Nanobody variants against a Paraglaciecola NIPSNAP domain-containing protein

A tryptophan on a helix marks the site studied here on a NIPSNAP domain-containing protein from Paraglaciecola. Around it, helices, strands and a loop present a mix of hydrophobic, polar and positively charged side chains. The target–binder complexes are computer models, and every binding outcome is a prediction drawn from them rather than a measurement.

Target sequence: MRQLIKTSLLCLSLTLLSNVQADEIKNKVYELRTYHTNEGKLPALQTRFREHTHAIFTRLGMKVIAYWTPTQEPNASNTLIYIIEHDSEEDAKQKWQTFIKDPQWVEAYQASIKDGKLVKSIDVVFMQATDYSPPL

Starting nanobody sequence: QLQLVESGGGLVQAGGSMRLSCAASGSESGYEEGWHRQAPGKQRELVAAITDRGTDYDDSVKGRFTISRDNTKNTVYLQMNSLKVEDTAVYYCARAPQAAEIWDYWGQGTQVTVSS

Predicted complex (target, then binder):
Amino acid sequence: MRQLIKTSLLCLSLTLLSNVQADEIKNKVYELRTYHTNEGKLPALQTRFREHTHAIFTRLGMKVIAYWTPTQEPNASNTLIYIIEHDSEEDAKQKWQTFIKDPQWVEAYQASIKDGKLVKSIDVVFMQATDYSPPL
Amino acid sequence: QLQLVESGGGLVQAGGSMRLSCAASGSESGYEEGWHRQAPGKQRELVAAITDRGTDYDDSVKGRFTISRDNTKNTVYLQMNSLKVEDTAVYYCARAPQAAEIWDYWGQGTQVTVSS
Repeated sequence: MRQLIKTSLLCLSLTLLSNVQADEIKNKVYELRTYHTNEGKLPALQTRFREHTHAIFTRLGMKVIAYWTPTQEPNASNTLIYIIEHDSEEDAKQKWQTFIKDPQWVEAYQASIKDGKLVKSIDVVFMQATDYSPPL
Repeated sequence: QLQLVESGGGLVQAGGSMRLSCAASGSESGYEEGWHRQAPGKQRELVAAITDRGTDYDDSVKGRFTISRDNTKNTVYLQMNSLKVEDTAVYYCARAPQAAEIWDYWGQGTQVTVSS
């Protein structure tokens, strides 16, 4: 009777742990952002990311996987691409709302556009990993 | 539910004038408002934008178009003067938080046709 009770409690605990870990892995979301700059503005946009945006993302818990630029024209001179990992789409929404109001970000944004806007448009795609994706 | 409603489009002769209006449900500060246009066979492009800090215009419309805002009516205007056939497009108003750089809300659009 004592060992049956201990065995049942251990199986229940292991089942609960497995379900929690599976739910967290399934719930990770990735946000693909493609920035299209105004003519000649990619260097200034990259400077804003290098000097301000990436550090602010990190401080706010917005995990960037990587930043890329295309290697081929016509997009090589006007395009910046990056991916953010989020806990969920709701987490992404809340962190973006915090980011756009952040005083350090607002200051960096305003300084970067004093000679005109850098960004013409941004494409956003929310994604989840497939079961065959390698670990990031 | 936030809605943006354009009005004032139609047919106008080249050299003429037209005023577009964009009324929004709800009133919020800290937003950028803008007018965009899409000509046949072209991509949608920003024409004019307004924030609390000022206005910005595409080079093709500078000196001819004026964006303005009436915060008491929650309405944005585009005054279009010296219209050209090349200004023929569907005009959309849009709204975004200033530092987001993504337009969150769009109107349904209003047709502007400039005849020679």

Numbering runs sequentially along each chain, without an antibody scheme. Each candidate is made from and compared with the reference, the best design so far, which at first is the starting nanobody.

What happens when the binder's CDR3 loop takes Glu101Tyr and Trp103Asp?

Prediction: The pair is predicted to be very harmful. In the reference, binder Glu101 forms a salt bridge with target Arg48 and lies against target Tyr109 and Val119, while binder Trp103 makes no lasting contact. The candidate has no reliable modeled placement. Losing the charge pair is a plausible cause, although the two substitutions cannot be separated.

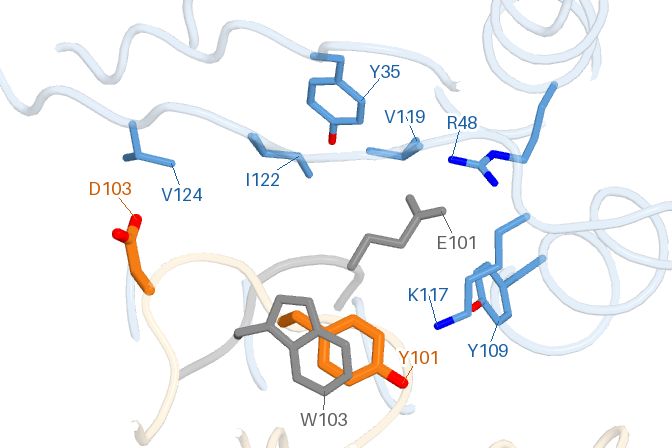
Glu101Tyr and Trp103Asp, overlaid on the reference pose near target Arg48, Tyr109 and Val119, with old side chains gray, new ones orange and target residues blue. Dashes in these pictures mark polar contacts in a single prediction; a bond that most other predictions lack is treated as absent in the text.

How do Pro97Ile and Ala99Ile, both in CDR3, fare?

Prediction: They are expected to be very harmful. Binder Pro97 normally rests on target Ile100, while binder Ala99 sits against target Trp105 and Tyr109 and makes a backbone hydrogen bond to Trp105. With two isoleucines, no clear binding arrangement emerges. Their branched side chains may distort the loop or fit poorly against the helix.

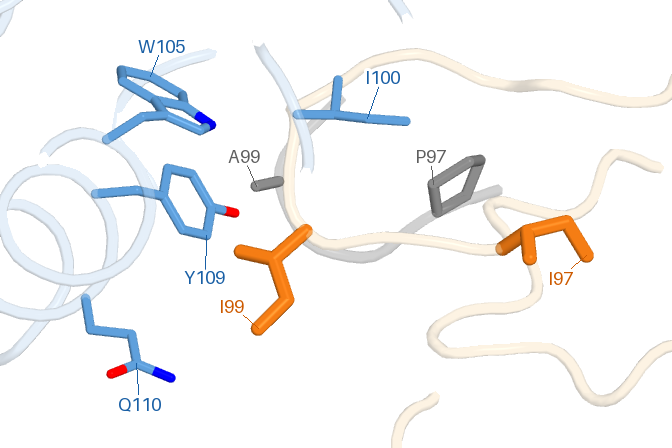
Pro97Ile and Ala99Ile with target Ile100, Trp105 and Tyr109.

What follows from Arg53Lys in CDR2 together with Ala99Leu in CDR3?

Prediction: The computed effect is strongly harmful. Binder Arg53 touches and hydrogen bonds to target Gln110. Lysine keeps the charge with a shorter reach, while leucine adds branched bulk where alanine meets target Trp105 and Tyr109. The candidate's placement is too uncertain to show which change matters.

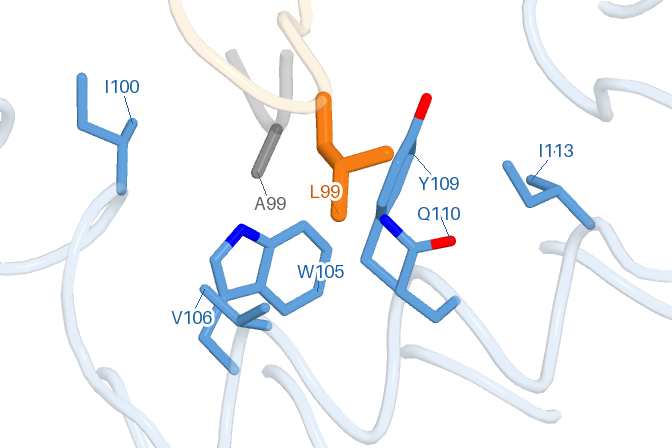
Ala99Leu, overlaid on the reference pose near target Trp105, Val106 and Tyr109.

What does Glu101Asp do alone in CDR3?

Prediction: It is predicted to be harmful. Aspartate keeps the negative charge but is one carbon shorter, and the binder no longer settles into a definite position. Glutamate's length may let it reach target Arg48 more comfortably while lying along target Tyr109 and Val119.

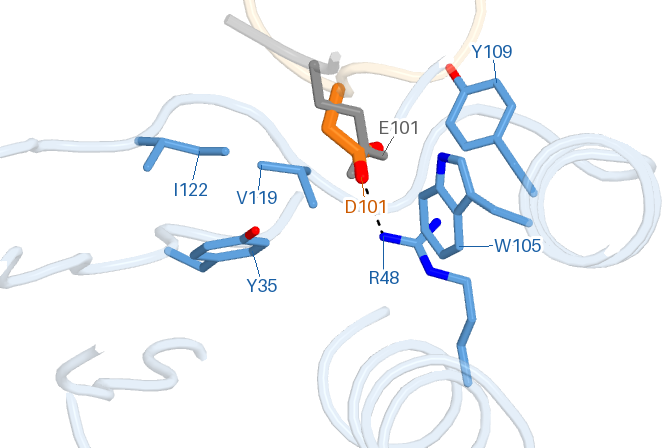
Glu101Asp with target Arg48, Tyr109 and Val119.

What does Ala99Tyr do alone in CDR3?

Prediction: It is predicted to be very helpful, and this candidate becomes the reference. Binder Tyr99 retains the backbone hydrogen bond to target Trp105 and the packing against Trp105 and Tyr109, and also reaches target Val106. Its flat ring probably covers more of the hydrophobic helix face than a methyl group can. Elsewhere, binder framework residue Leu46 gains contact with target Lys117, while binder Pro97 eases off target Ile100 and binder Gln98 loses a backbone hydrogen bond to target Tyr109.

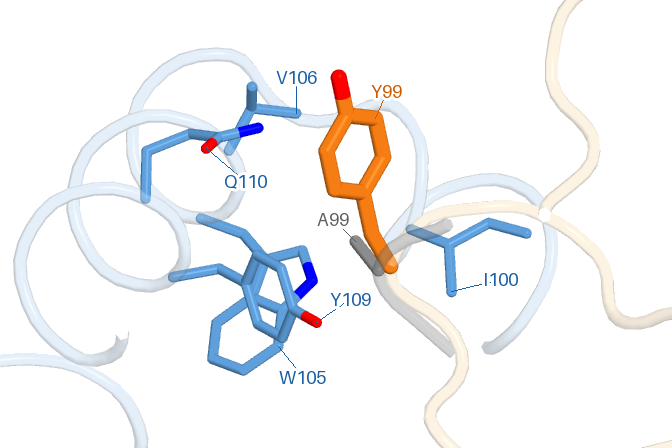
Ala99Tyr with target Trp105, Val106 and Tyr109.

How does the binder respond to Glu28Ile and Glu33Met in CDR1?

Prediction: The pair is computed to be helpful, and both substitutions enter the reference. Two negative side chains become hydrophobic, but neither position touches the target consistently before or after, so the contacts do not explain the gain.

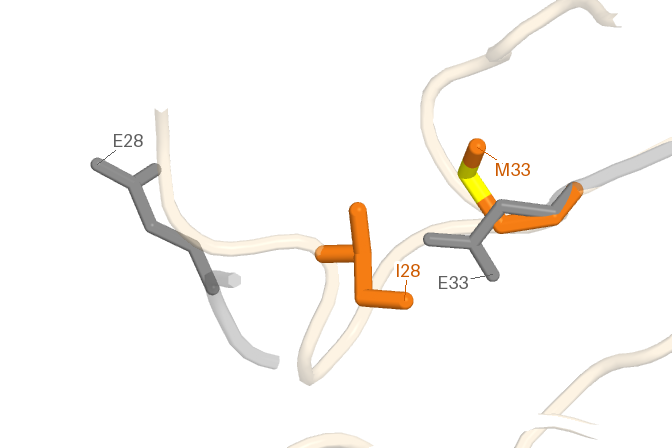
Glu28Ile and Glu33Met, with the earlier binder overlaid on the new pose and no target residue close enough to draw.

What comes of the neighboring CDR3 substitutions Ala100Trp and Glu101Trp?

Prediction: A very harmful effect is expected. Binder Ala100 only grazes target Ile100 and Ile122, whereas its replacement lies against target Ser121 and Ile122 and makes a backbone hydrogen bond to target Arg33. Binder Trp101 gives up the salt bridge to target Arg48 and instead meets target Trp96, Gln97 and Ile100. The nanobody sits differently, suggesting that the original arrangement cannot accommodate both large rings.

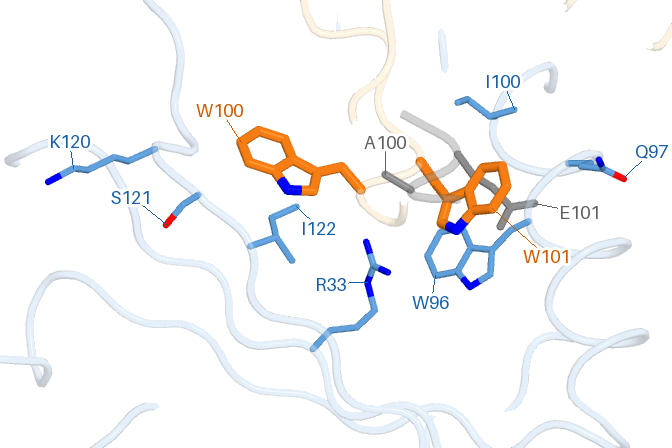
Ala100Trp and Glu101Trp near target Arg33, Trp96 and Ile122, with the earlier binder overlaid on the new pose.

What if Asp56Thr in CDR2 accompanies Tyr99Lys in CDR3?

Prediction: This combination is predicted to be very harmful. Binder Asp56 only brushes target Gly116 and Lys117, but binder Tyr99 lies against target Ile100, Val106 and Tyr109 in this reference. The candidate finds no dependable position, possibly because a flexible, charged lysine is a poor match for that hydrophobic surface. Asp56Thr may also contribute.

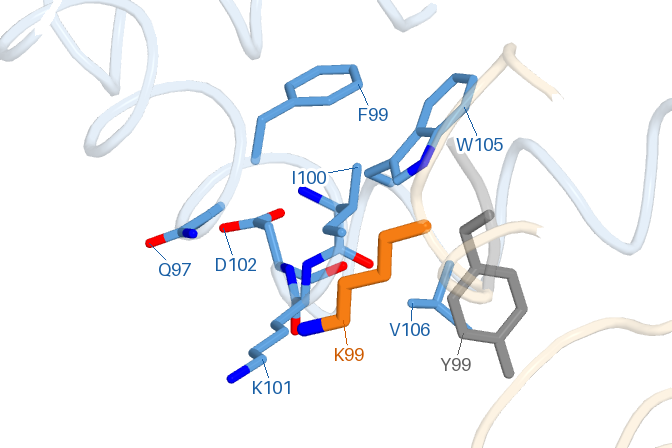
Tyr99Lys, overlaid on the reference pose near target Ile100, Trp105 and Val106.

What if Arg53Lys in CDR2 accompanies Ala100Ser in CDR3?

Prediction: Together they are predicted to be helpful, and both are carried into the reference. Binder position 53 has only a glancing contact with target Gln110, whether arginine or lysine. Binder Ser100 keeps alanine's light touch on target Ile100 and Ile122 and also brushes target Arg33. A small hydroxyl may suit that polar neighbor, but such faint contacts give neither substitution clear credit.

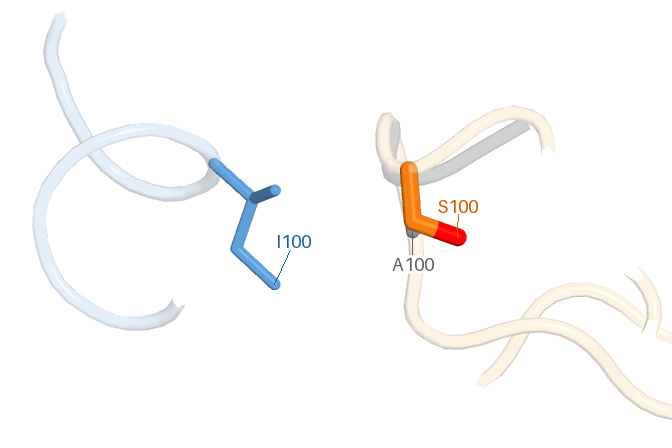
Ala100Ser with target Ile100.

How does CDR3 respond to Tyr99Ile and Ile102Tyr?

Prediction: The exchange is modeled as very harmful. It removes the binder's ring from target Val106 and Tyr109 and puts a larger side chain where binder Ile102 meets target Ile122 on a strand. No well-defined complex results, which suggests that the aromatic and branched side chains cannot simply trade places.

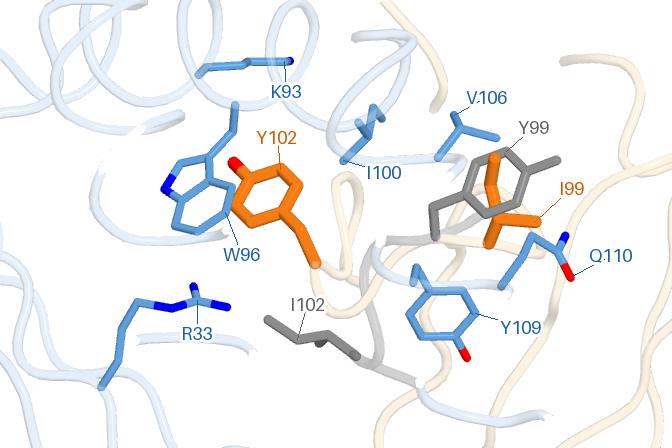
Tyr99Ile and Ile102Tyr with target Arg33, Ile100, Val106 and Tyr109.

What is the effect of Gln98Met in CDR3?

Prediction: It is predicted to be harmless, with about the same result as the reference, which is kept. Glutamine and methionine each just skim target Ile100, so this side chain seems to contribute little to the interface.

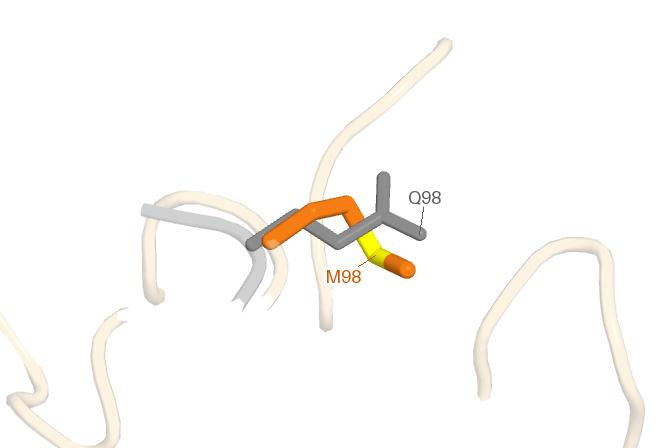
Gln98Met, with no target residue close enough to draw.

What is the effect of Ser100Arg in CDR3?

Prediction: This substitution is expected to be very harmful. Binder Ser100 sits lightly beside target Arg33, Ile100 and Ile122, and with arginine the binder's placement becomes uncertain. The long, positive side chain may crowd this spot or be repelled by target Arg33.

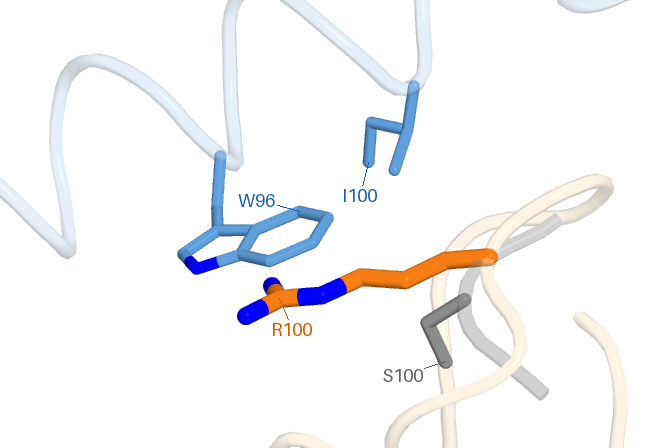
Ser100Arg with target Trp96 and Ile100.

How do Lys53Gly in CDR2 and Glu101Asp in CDR3 fare together?

Prediction: Their computed effect is very harmful. Glycine loses the faint contact with target Gln110. Binder Asp101 still pairs with target Arg48 and rests on target Tyr109 and Val119, adding a salt bridge to target Lys117 and a hydrogen bond to Tyr109. Binder Pro97 and Tyr99 also gain packing against target Ile100 and Gln110, respectively. These contacts do not explain the loss, although aspartate alone is also unfavorable in the starting design.

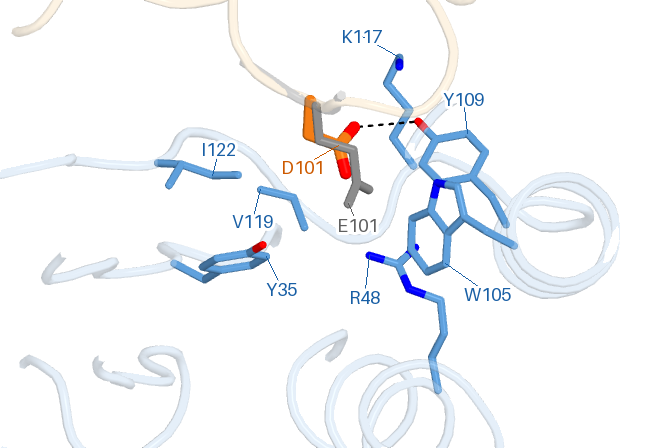
Glu101Asp with target Arg48, Tyr109 and Lys117.

What happens with Tyr99Ile and Glu101Met in CDR3?

Prediction: The pair is predicted to be very harmful. Isoleucine lacks the ring that covers target Val106 and Tyr109, and methionine, although similar to glutamate in length, has no charge to pair with target Arg48. Either loss could account for the absence of a settled binding position.

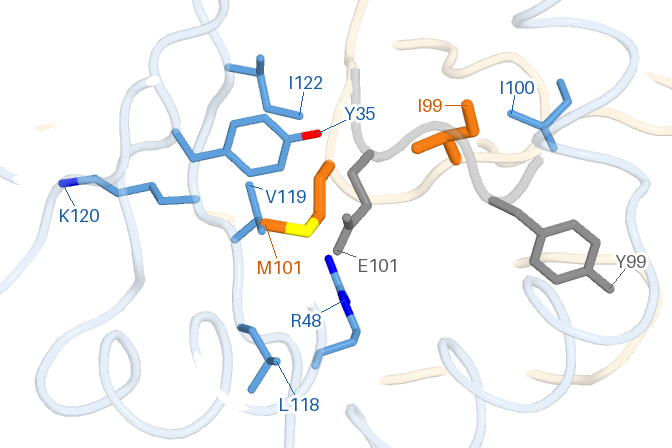
Tyr99Ile and Glu101Met, overlaid on the reference pose near target Arg48, Ile100 and Val119.

What follows from Pro97Leu and Tyr99Ala in CDR3?

Prediction: A strongly harmful outcome is computed. Binder Pro97 hardly meets target Ile100, but its rigidity may help shape the loop. Returning to alanine at binder position 99 removes the ring from the target helix. With both changes, the binder cannot be placed reliably.

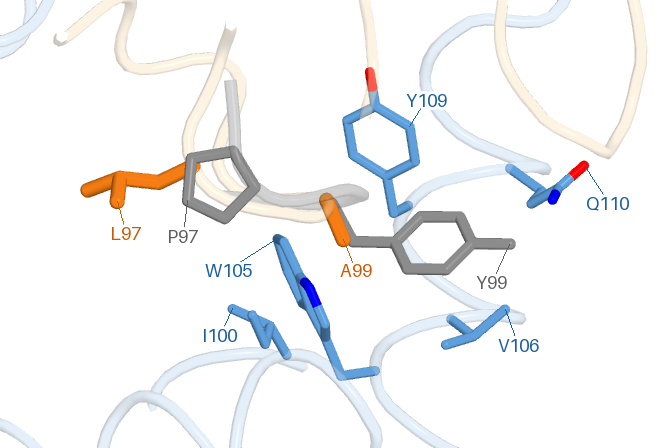
Pro97Leu and Tyr99Ala, overlaid on the reference pose near target Ile100, Val106 and Tyr109.

What does Tyr99Gly do alone in CDR3?

Prediction: It is predicted to be harmful. The backbone hydrogen bond to target Trp105 survives, since it needs no binder side chain, but packing against target Val106 and Tyr109 disappears. This single substitution supports the inference that the tyrosine side chain itself contributes.

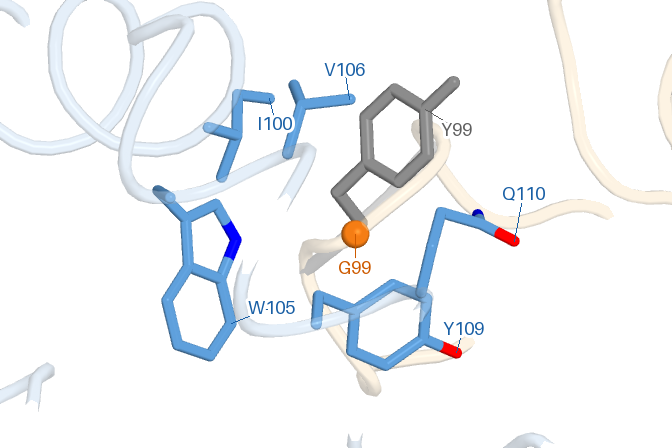
Tyr99Gly with target Trp105, Val106 and Tyr109.

How does the binder respond to Tyr99Trp and Glu101Asp in CDR3?

Prediction: Together they are expected to be very harmful. Binder Trp99 keeps tyrosine's contacts and extends to target Gln110. Binder Asp101 keeps glutamate's partners, adds a hydrogen bond to target Tyr109 and touches target Ile122, while binder Pro97 settles against target Ile100. The contacts again fail to explain the result. Because Glu101Asp is unfavorable elsewhere, tryptophan's own effect remains unknown.

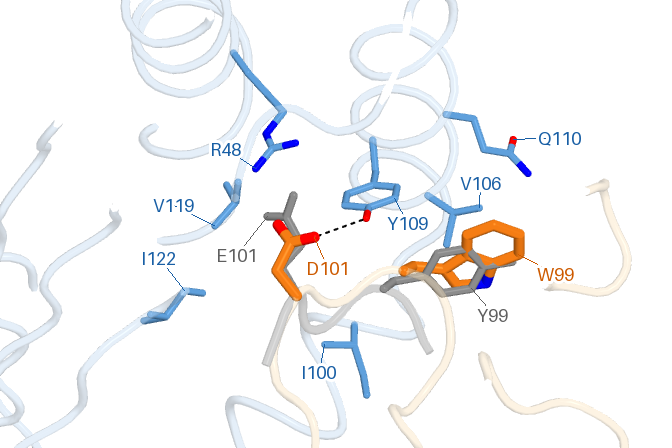
Tyr99Trp and Glu101Asp with target Arg48, Val106, Tyr109 and Gln110.

What comes of Glu32Tyr in CDR1?

Prediction: The modeled effect is very harmful. Binder Glu32 forms a salt bridge with Lys117 in a target loop. Neutral tyrosine cannot replace that pairing, and it lies against target Gln97 and Ile100 in a different binding arrangement. The charge pair probably helps orient the nanobody.

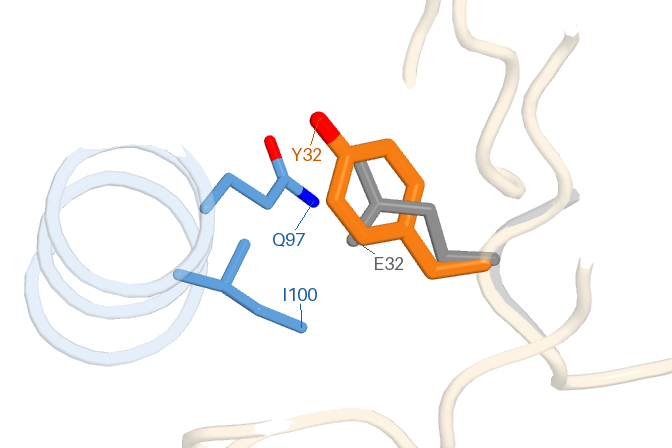
Glu32Tyr near target Gln97 and Ile100, with the earlier binder overlaid on the new pose.

The best design in the series carries Glu28Ile, Glu33Met, Arg53Lys, Ala99Tyr and Ala100Ser. It is predicted to bind far better than the start, with a well-defined modeled interface.

Final nanobody sequence: QLQLVESGGGLVQAGGSMRLSCAASGSISGYEMGWHRQAPGKQRELVAAITDKGTDYDDSVKGRFTISRDNTKNTVYLQMNSLKVEDTAVYYCARAPQYSEIWDYWGQGTQVTVSS

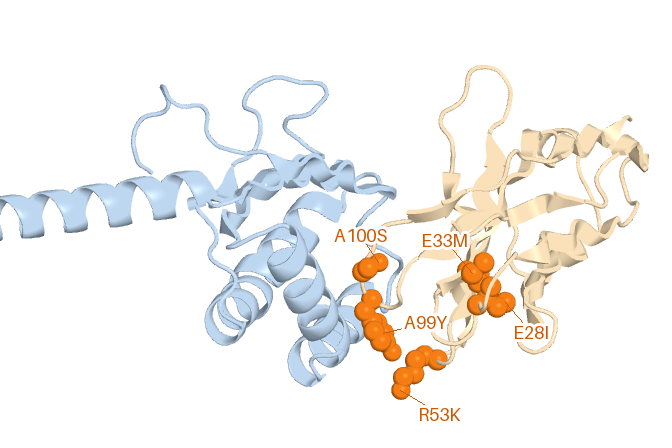
The whole final complex, with the target pale blue, the binder pale orange and side chains that differ from the start as orange spheres.

Against this target, the predictions favor a hydrophobic CDR3 contact supported by salt bridges. They favor tyrosine at binder position 99, with its ring on target Val106 and Tyr109 and a backbone hydrogen bond to target Trp105. Glutamate is preferred at binder positions 101 and 32, facing target Arg48 and Lys117, respectively. The binder's aliphatic Ile102 and Leu46 complete the interface against target Ile122 and Lys117, although neither is varied alone.

The predictions also favor a small residue at binder position 100, and they tolerate methionine at 98. They disfavor shortening the acid at 101, replacing either bridging glutamate with a neutral side chain, removing the ring at 99 and putting bulk at 100, though some of that evidence comes from paired substitutions. Extra modeled contacts alone are no reason to prefer a candidate.